Editing a minibinder against a putative monothiol glutaredoxin

The target was a putative monothiol glutaredoxin from Metakinetoplastina.

Target sequence: MLRRIFASSPAFLRCTLPNRAPDQVKPELAAAIRRIIAEDRIVIFLTGTPQEPRCGFTVKMVDMMHQLGVKYSFYNILEDDEVCEGLKIYSDWPTYPQLYIDGDLVGGYDVCKGMLLSGQLTKLLKEKDLL

Starting binder sequence: VIRRLLKLIARLFKKFFKNAGEKSRNFYRRMQDIAENYDRNKKEAAIELKEDLFIYLFEFADNSKMSPEDRKIHRKLLRAFSLIMQELEQ

In silico complex, binder last:
């Protein structure tokens, strides 16, 4: 749901913020995002890199993946502002990090932690032969 | 931010209530109670909301039995949970 102001939208003139417009990411950007998500079975969009994380949630996500022993590819959202903002629209998920498994968004750090504590994350990874 | 999330969650559970069993109705009722008391104790309301969402999302929900529409609602609830957790860490 839109919580921030969309500068290109006349929504500023309304008493309530409307539902976000349908996912309208430029076709070229959507295709690029799909390619990044598909580069590996596990792809994580991070703020920074695993060796130089730039936010606390990225530190925690990287630590979680290390403790699980999973292999993953990452994308540093600081490399491209268009990808950073476009993925939020594409995925309808407003925060980073974002974990993708086989092209499907799992969530950010807090969701992944909840799934780990309940055993759901380990179950999912084993079912997909990723552990 | 949390008041908006309470309204969103109540709306999502209301949709879910029509298509789900007694467990969803109980969570909807609890969301309404939290919303009614939010202004009196914002921190307590946020903690209760987080705990109730955690139980529903990670202990009661069975993804293998969800329809496509229920999975969409479930994902929106997961997003709300993440935003609540970020608010509580401030």
């Amino acid at each position: 749901m839109l919580r921030r102001i969309f500068a290109s939208s006349p929504a500023f003139l309304r008493c309530t913020l409307p539902n976000r417009a349908p996912d309208q990411v430029k076709p070229e950007l959507a295709a690029a995002i799909r390619r990044i998500i598909a580069e590996d079975r596990i792809v994580i969009f991070l703020t920074g890199t695993p060796q130089e994380p730039r936010c606390g949630f990225t530190v925690k996500m990287v630590d979680m993946m290390h403790q699980l022993g999973v292999k993953y590819s990452f994308y540093n959202i600081l490399e491209d502002d268009e990808v950073c903002e476009g993925l939020k629209i594409y995925s309808d998920w407003p925060t980073y990090p974002q974990l993708y498994i086989d092209g499907d968004l799992v969530g950010g750090y807090d969701v992944c932690k909840g799934m780990l504590l309940s055993g759901q994350l380990t179950k999912l990874l084993k079912e997909k032969d990723l552990l | 931010v949390i008041r908006r999330l309470l309204k969103l969650i109540a709306r999502l559970f209301k949709k879910f209530f029509k298509n789900a069993g007694e467990k969803s109705r109980n969570f909807y009722r609890r969301m309404q109670d939290i919303a009614e008391n939010y202004d009196r104790n914002k921190k307590e309301a946020a903690i209760e909301l987080k705990e109730d969402l955690f139980i529903y999302l990670f202990e009661f929900a069975d993804n293998s039995k969800m329809s496509p529409e229920d999975r969409k609602i479930h994902r929106k609830l997961l997003r709300a949970f993440s935003l609540i957790m970020q608010e509580l860490e401030q």

All structures and binding outcomes described here were computed, not measured.

1. The first variant made the edits Arg79Lys and Phe81Ile in helix 4 of the starting binder, the initial baseline. Arg79 had formed a salt bridge and a backbone hydrogen bond with target Asp92 and rested on Trp93 and Pro94, while Phe81 lay against target Asp110. Computed binding stayed about level, and the baseline was retained. Lys79 preserved the arginine's contacts, suggesting that either positive side chain suited this site. Ile81 had no steady partner, but the binder shifted and its Lys50 and Phe54 reached target Asp110, perhaps compensating.

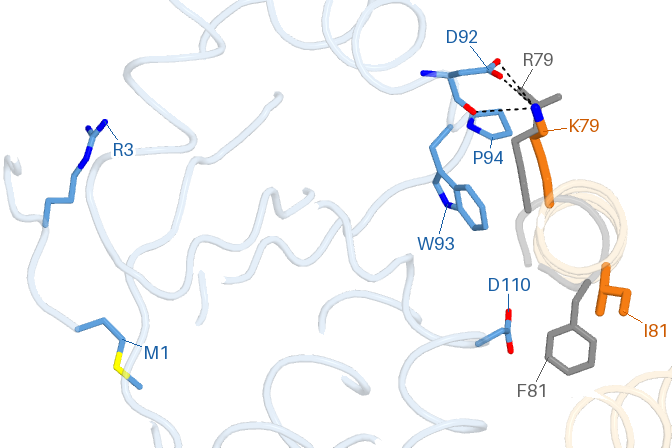
Arg79Lys and Phe81Ile with target Asp92, Trp93, Pro94 and Asp110, showing old side chains in gray, new ones in orange and target residues in blue. The close-ups each come from a single predicted structure, whose polar contacts are dashed; only those that persist from model to model count as bonds in the text.

2. Arg25Leu in helix 2 was combined with Phe54Ile and Phe58Asn in helix 3. Arg25 had no steady target contact, Phe54 touched target Gly114, and Phe58 covered target Val111, Gly114 and Met115, with a backbone hydrogen bond to Gln120. Predicted binding was essentially unchanged, and the edits were dropped. In a shifted pose, Ile54 met target Leu117 and Asn58 met target Ser118. Binder Leu57 took over target Gly114 and Met115, which may have offset the missing ring.

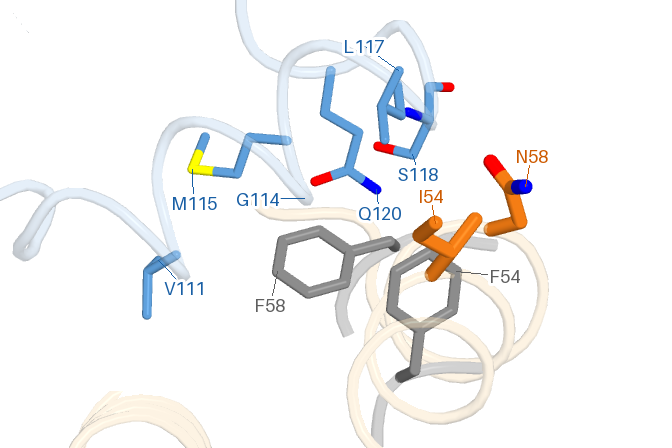
Phe58Asn and Phe54Ile with target Val111, Gly114, Met115, Leu117 and Ser118.

3. Next came Phe58Leu, Arg79Asn and Leu83Pro, replacing the ring on the target's Val111–Met115 patch, the partner of target Asp92 and a leucine against target Pro94. The result was a predicted loss. The binder could not be placed reliably, so its new contacts were unknown. Proline tends to disrupt helices and asparagine cannot form a salt bridge, making both plausible contributors.

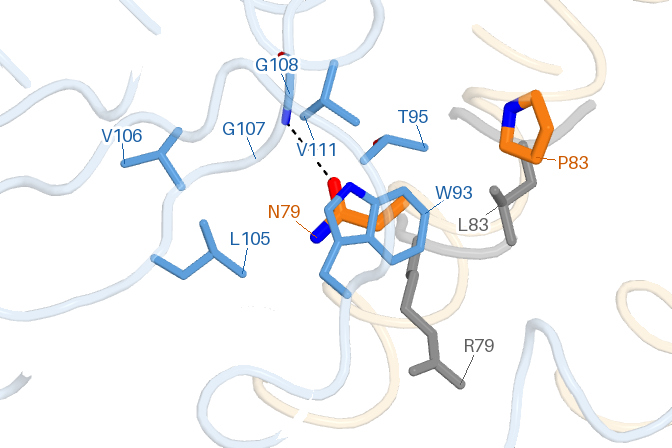
Arg79Asn and Leu83Pro with target Trp93, Thr95, Gly108 and Val111.

4. This variant carried Arg4Phe, Leu57Met and Phe58Tyr. Arg4 in helix 1 had no steady target partner, Leu57 only grazed target Gln120, and Phe58 covered the Val111–Met115 patch. Computed binding went down, leaving the baseline in place. No dependable pose emerged. A tyrosine hydroxyl may be costly to bury on a nonpolar surface, though the other edits could also have mattered.

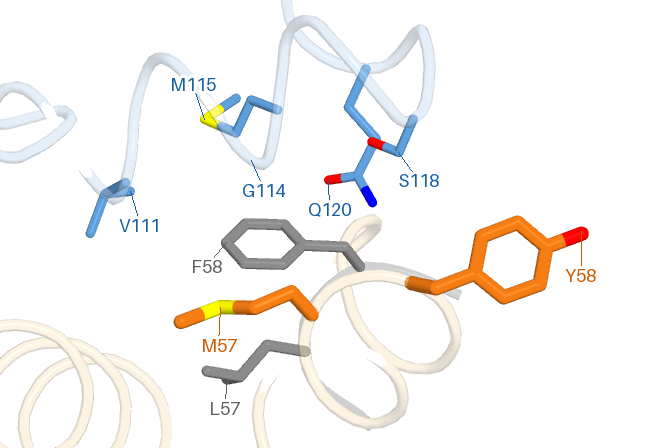
Phe58Tyr and Leu57Met laid onto the baseline pose, with target Val111, Gly114, Met115 and Gln120.

5. Ile55Val, Arg79Lys and Glu89Gln were tried together. Ile55 in helix 3 lacked a steady contact, Arg79 paired with target Asp92, and Glu89, near the end of helix 4, touched target Phe57 and formed a salt bridge with target Lys60. A predicted gain made this the new baseline. Lys79 kept its salt bridge, Gln89 kept only the Phe57 contact, and Val55 remained unengaged. The pose shifted, bringing binder Phe54 onto target Ser118 and binder Arg75 onto target Trp93. That repositioning may explain the gain, but no single edit could be credited.

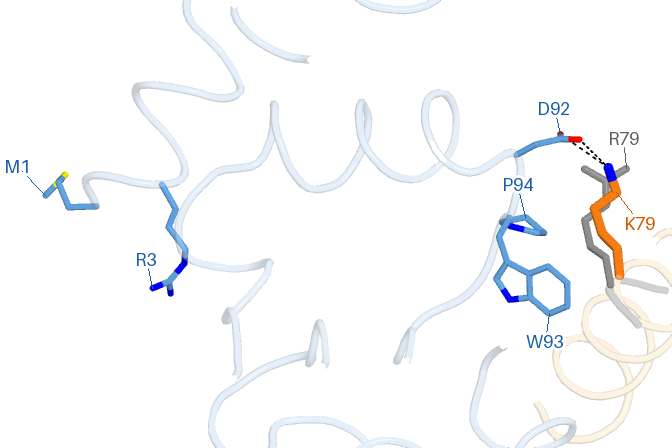
Arg79Lys with target Asp92, Trp93 and Pro94.

6. The next edits were Asn26Glu, Ser82Gln and Leu83Ile. Asn26 in helix 2 had no steady contact. In helix 4, Ser82 just brushed target Trp93, Thr95 and Val111, and Leu83 leaned on target Pro94. Computed binding went up, and all three edits entered the baseline. Gln82 nestled against target Trp93, Thr95, Gly108 and Asp110, hydrogen bonding to the Asp110 side chain and the backbone of Asp110 and Val111. Its longer reach was a plausible reason, since Ile83 merely kept the Pro94 contact and Glu26 made none, but it was not tested alone.

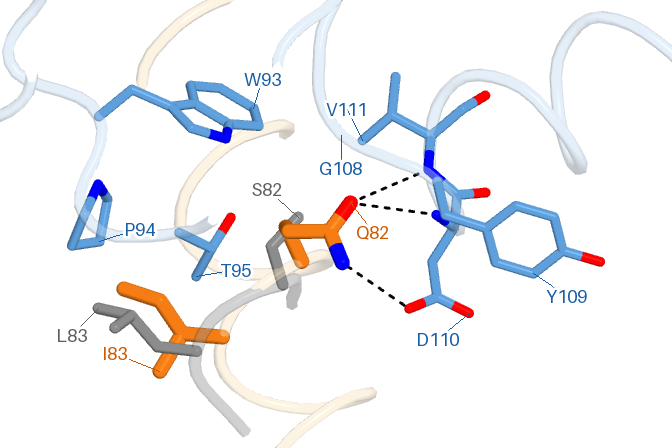
Ser82Gln and Leu83Ile with target Trp93, Pro94, Thr95, Gly108, Asp110 and Val111.

7. Phe58Ser, Phe81Trp and Gln86Glu altered residues that touched target Gly114 and Met115, target Asp110, and target Phe57 and Thr95, respectively. A large predicted loss followed, with no trustworthy pose. Serine would offer little nonpolar surface, while added bulk at position 81 or charge at 86 might also have interfered.

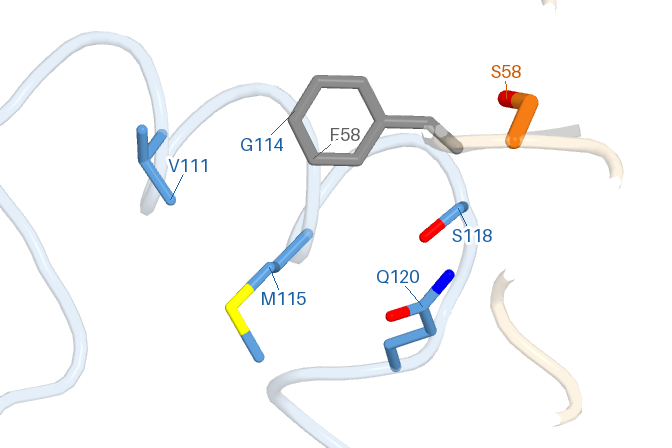
Phe58Ser laid onto the baseline pose, with target Val111, Gly114 and Met115.

8. Phe58Leu was joined by Lys79Ile and Ile83Met. Phe58 had covered target Gly114 and Met115, Lys79 paired with target Asp92, and Ile83 touched target Pro94. Computed binding fell sharply. The binder's placement was uncertain, but giving up an aromatic contact and a salt bridge together may have loosened both interface helices.

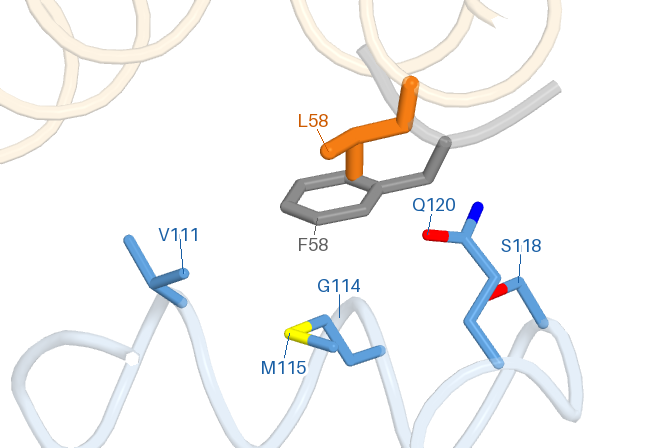
Phe58Leu overlaid on the baseline pose, with target Gly114, Met115 and Gln120.

9. Leu57Trp, Phe81Tyr and Gln82Arg each enlarged a side chain. Leu57 had skimmed target Gln120, Phe81 touched target Asp110, and Gln82 hydrogen bonded to target Asp110 and Val111. The predicted loss was large, and no clear binding arrangement was found. Arginine may have been too long for the glutamine's niche, although crowding by either new ring was also possible.

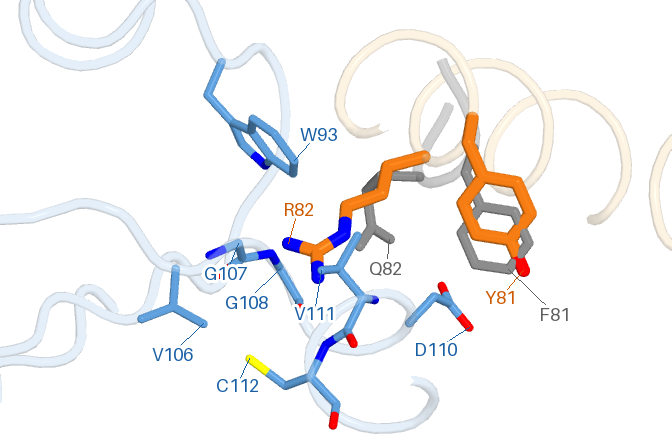
Gln82Arg and Phe81Tyr laid onto the baseline pose, with target Trp93, Gly108, Asp110 and Val111.

10. Arg75Lys, Phe81Arg and Gln89Gly all lay in helix 4, where Arg75 had hydrogen bonded to the backbone of target Ser91, Phe81 met target Asp110, and Gln89 met target Phe57. Computed binding dropped steeply. Without a reliable pose the cause stayed open, though glycine would remove side-chain packing and could fray the helix end.

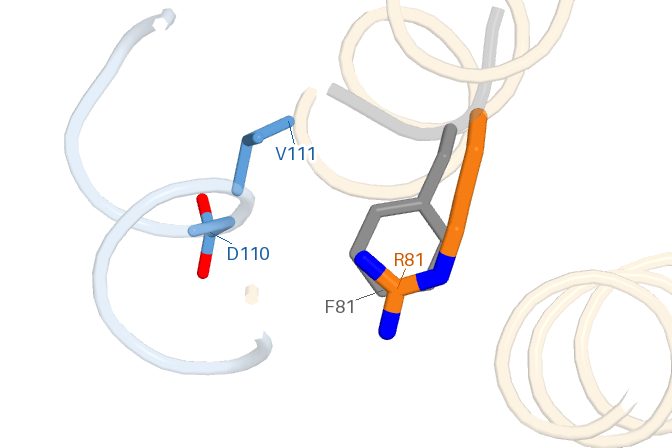
Phe81Arg overlaid on the baseline pose, with target Asp110 and Val111.

11. Another variant combined Phe58Leu, Arg75Ser and Lys79Gln. Phe58 had rested on target Gly114 and Met115, while Arg75 and Lys79 held the target loop from Ser91 to Pro94. This brought a large predicted loss and left the pose unresolved. Removing positive charge near target Asp92 may have compounded the loss of the ring.

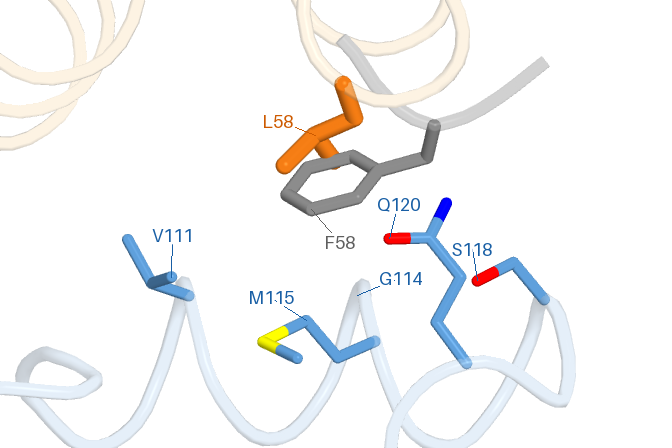
Phe58Leu laid onto the baseline pose, with target Val111, Gly114 and Met115.

12. Phe58Thr and Phe81Trp replaced the ring on target Gly114 and Met115 and the ring on target Asp110. Computed binding went far down, and new contacts could not be assigned. Threonine may have been too small for its site, or tryptophan too large for its own, but the pair could not distinguish these explanations.

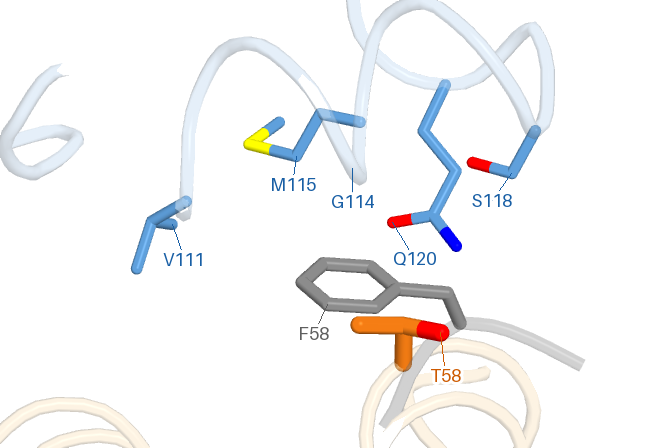
Phe58Thr overlaid on the baseline pose, with target Gly114, Met115 and Ser118.

13. Phe58Tyr, Arg75Lys and Leu78Phe followed. Phe58 had touched target Gly114 and Met115, Arg75 reached target Ser91, and Leu78 in helix 4 sat against target Trp93 and Val111. Although chemically conservative, the edits gave a large predicted loss with no convincing pose. The nonpolar contacts may have depended closely on side-chain shape.

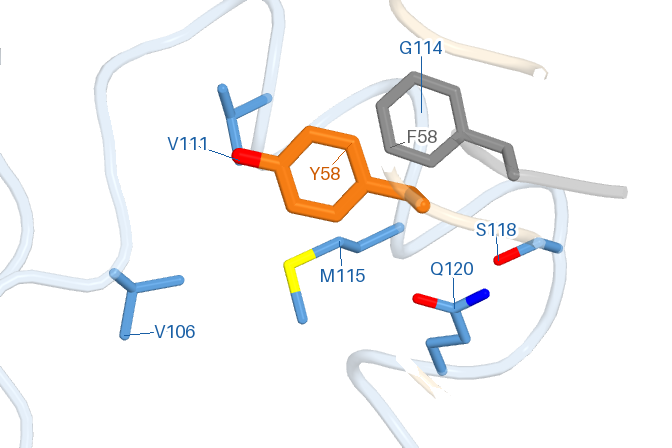
Phe58Tyr with target Val111, Gly114, Met115 and Gln120.

14. Leu78Phe, Gln82Ser and Ile83Val changed the helix 4 face that met target Trp93, Pro94, Asp110 and Val111. Computed binding declined heavily, and the binder had no well-defined placement. Serine had hardly reached the target in earlier designs, so restoring it probably sacrificed the glutamine's hydrogen bonds. The other two edits might have disturbed packing as well.

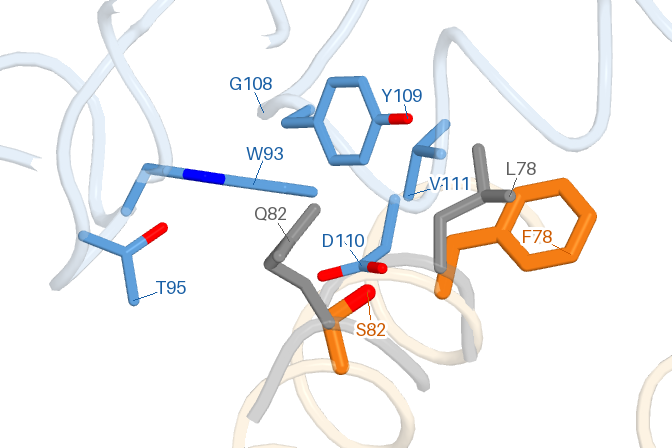
Gln82Ser and Leu78Phe laid onto the baseline pose, with target Trp93, Thr95, Asp110 and Val111.

15. Lys79Arg and Gln82Asn exchanged the partner of target Asp92 and the amide bonded to target Asp110 and Val111. Predicted binding held about steady, so variant 6 remained the baseline. Arg79 kept the salt bridge and added a hydrogen bond to the Asp92 backbone. The shorter Asn82 touched target Trp93 and bonded to Thr95 instead, while binder Asn63 gained a hydrogen bond to target Gln120. These contacts may have balanced those lost.

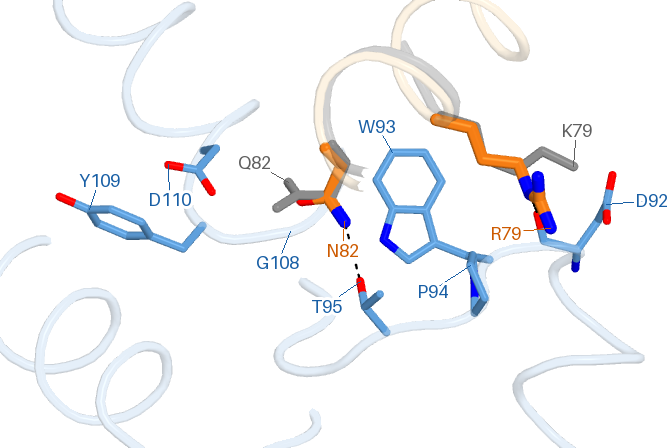
Gln82Asn and Lys79Arg with target Asp92, Trp93, Thr95 and Asp110.

16. Lys50Ser and Phe54Ile were made in helix 3, where Lys50 had no steady partner and Phe54 touched target Gly114. Computed binding rose sharply, and this variant became the baseline. Ser50 made no steady contact, but Ile54 met both target Asp110 and Gly114. Binder Glu51 gained a salt bridge with target Lys113, and binder Val55 settled on target Gly114 and Leu117. Meanwhile, binder Arg75, Leu78 and Phe81 lost their contacts with target Ser91, Trp93 and Asp110, respectively. Smaller side chains may have let helix 3 sit more snugly. Phe54Ile had brought no net gain in variant 2, so any benefit probably depended on the surrounding sequence.

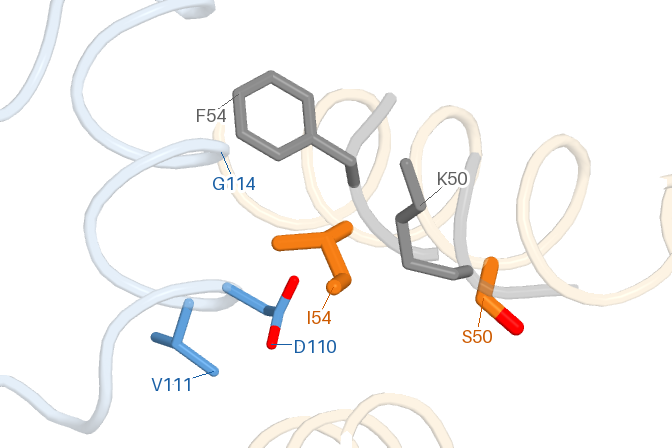
Phe54Ile and Lys50Ser, with the old binder laid onto the new pose beside target Asp110, Val111 and Gly114.

17. Arg40Glu, in a loop, was paired with Phe81Tyr. Neither old residue steadily touched the target in this baseline. The outcome was a large predicted loss. Glu40 stayed unengaged, while Tyr81 met target Asp110 and Val111, and binder Phe58, Arg75 and Gln82 also gained contacts. However, binder Ile54 left target Asp110, Val55 left target Gly114, and Lys79 lost a hydrogen bond to the target Asp92 backbone. Tyrosine may have disturbed the seating of helix 3, though the charge reversal could not be ruled out.

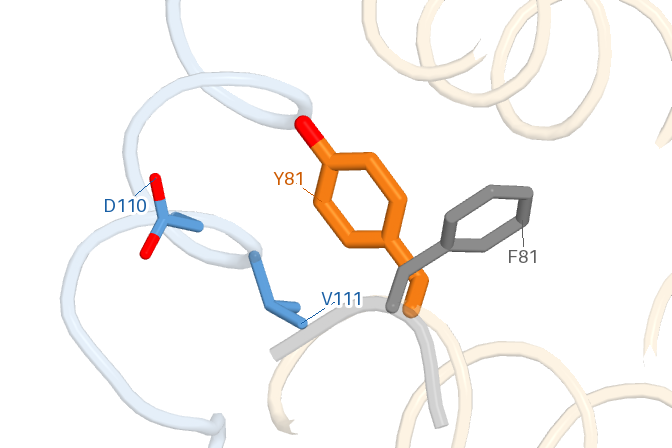
Phe81Tyr with target Asp110 and Val111.

18. Leu12Glu, Asp33Glu and Leu77Phe edited binder helices 1, 2 and 4 at positions without steady target contacts. Computed binding went down greatly, and the edits were discarded. The pose shifted, but none of the new residues engaged the target, so their contacts did not explain the result. Disturbed packing within the binder was one possibility.

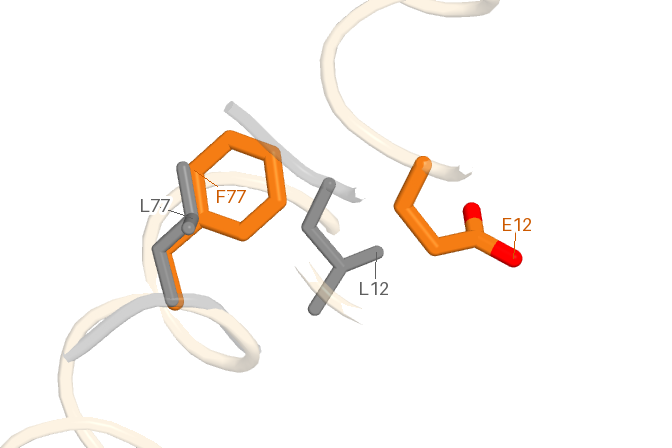
Leu12Glu and Leu77Phe, with no target residue close enough to be drawn.

The best design was variant 16, a large predicted gain over the start. It carried Asn26Glu, Lys50Ser, Phe54Ile, Ile55Val, Arg79Lys, Ser82Gln, Leu83Ile and Glu89Gln.

Final binder sequence: VIRRLLKLIARLFKKFFKNAGEKSREFYRRMQDIAENYDRNKKEAAIELSEDLIVYLFEFADNSKMSPEDRKIHRKLLKAFQIIMQELQQ

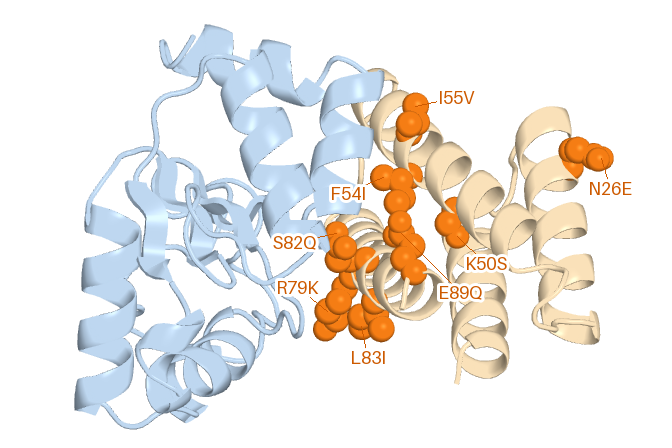
The whole final complex, with the target in pale blue, the binder in pale orange and side chains that differ from the start as orange spheres.

For this target, the predictions favored an interface carried by binder helices 3 and 4. On helix 3, they favored compact nonpolar residues at 54 and 55 around target Gly114, whose lack of a side chain allows a close approach, and phenylalanine at 58 over target Val111 and Met115. Acidic binder residues Glu51 and Asp62 flanked this patch, pairing with target Lys113 and Lys123.

On helix 4, the predictions favored lysine or arginine at 79 for target Asp92, and an amide at 82, where glutamine reached the target backbone from Tyr109 to Val111. Binder Leu78, Ile83 and Met85 supplied packing against target Val111, Pro94 and Asp110, while binder Gln86 and Gln89 lay against target Phe57.

The predictions disfavored variants with an uncharged residue at 79, phenylalanine at 78, arginine at 82, proline at 83, or tryptophan, tyrosine or arginine at 81. Replacing Phe58 accompanied a predicted loss except when binder Leu57 took over its patch. Because edits always came in groups, each of these preferences remained an inference about its position.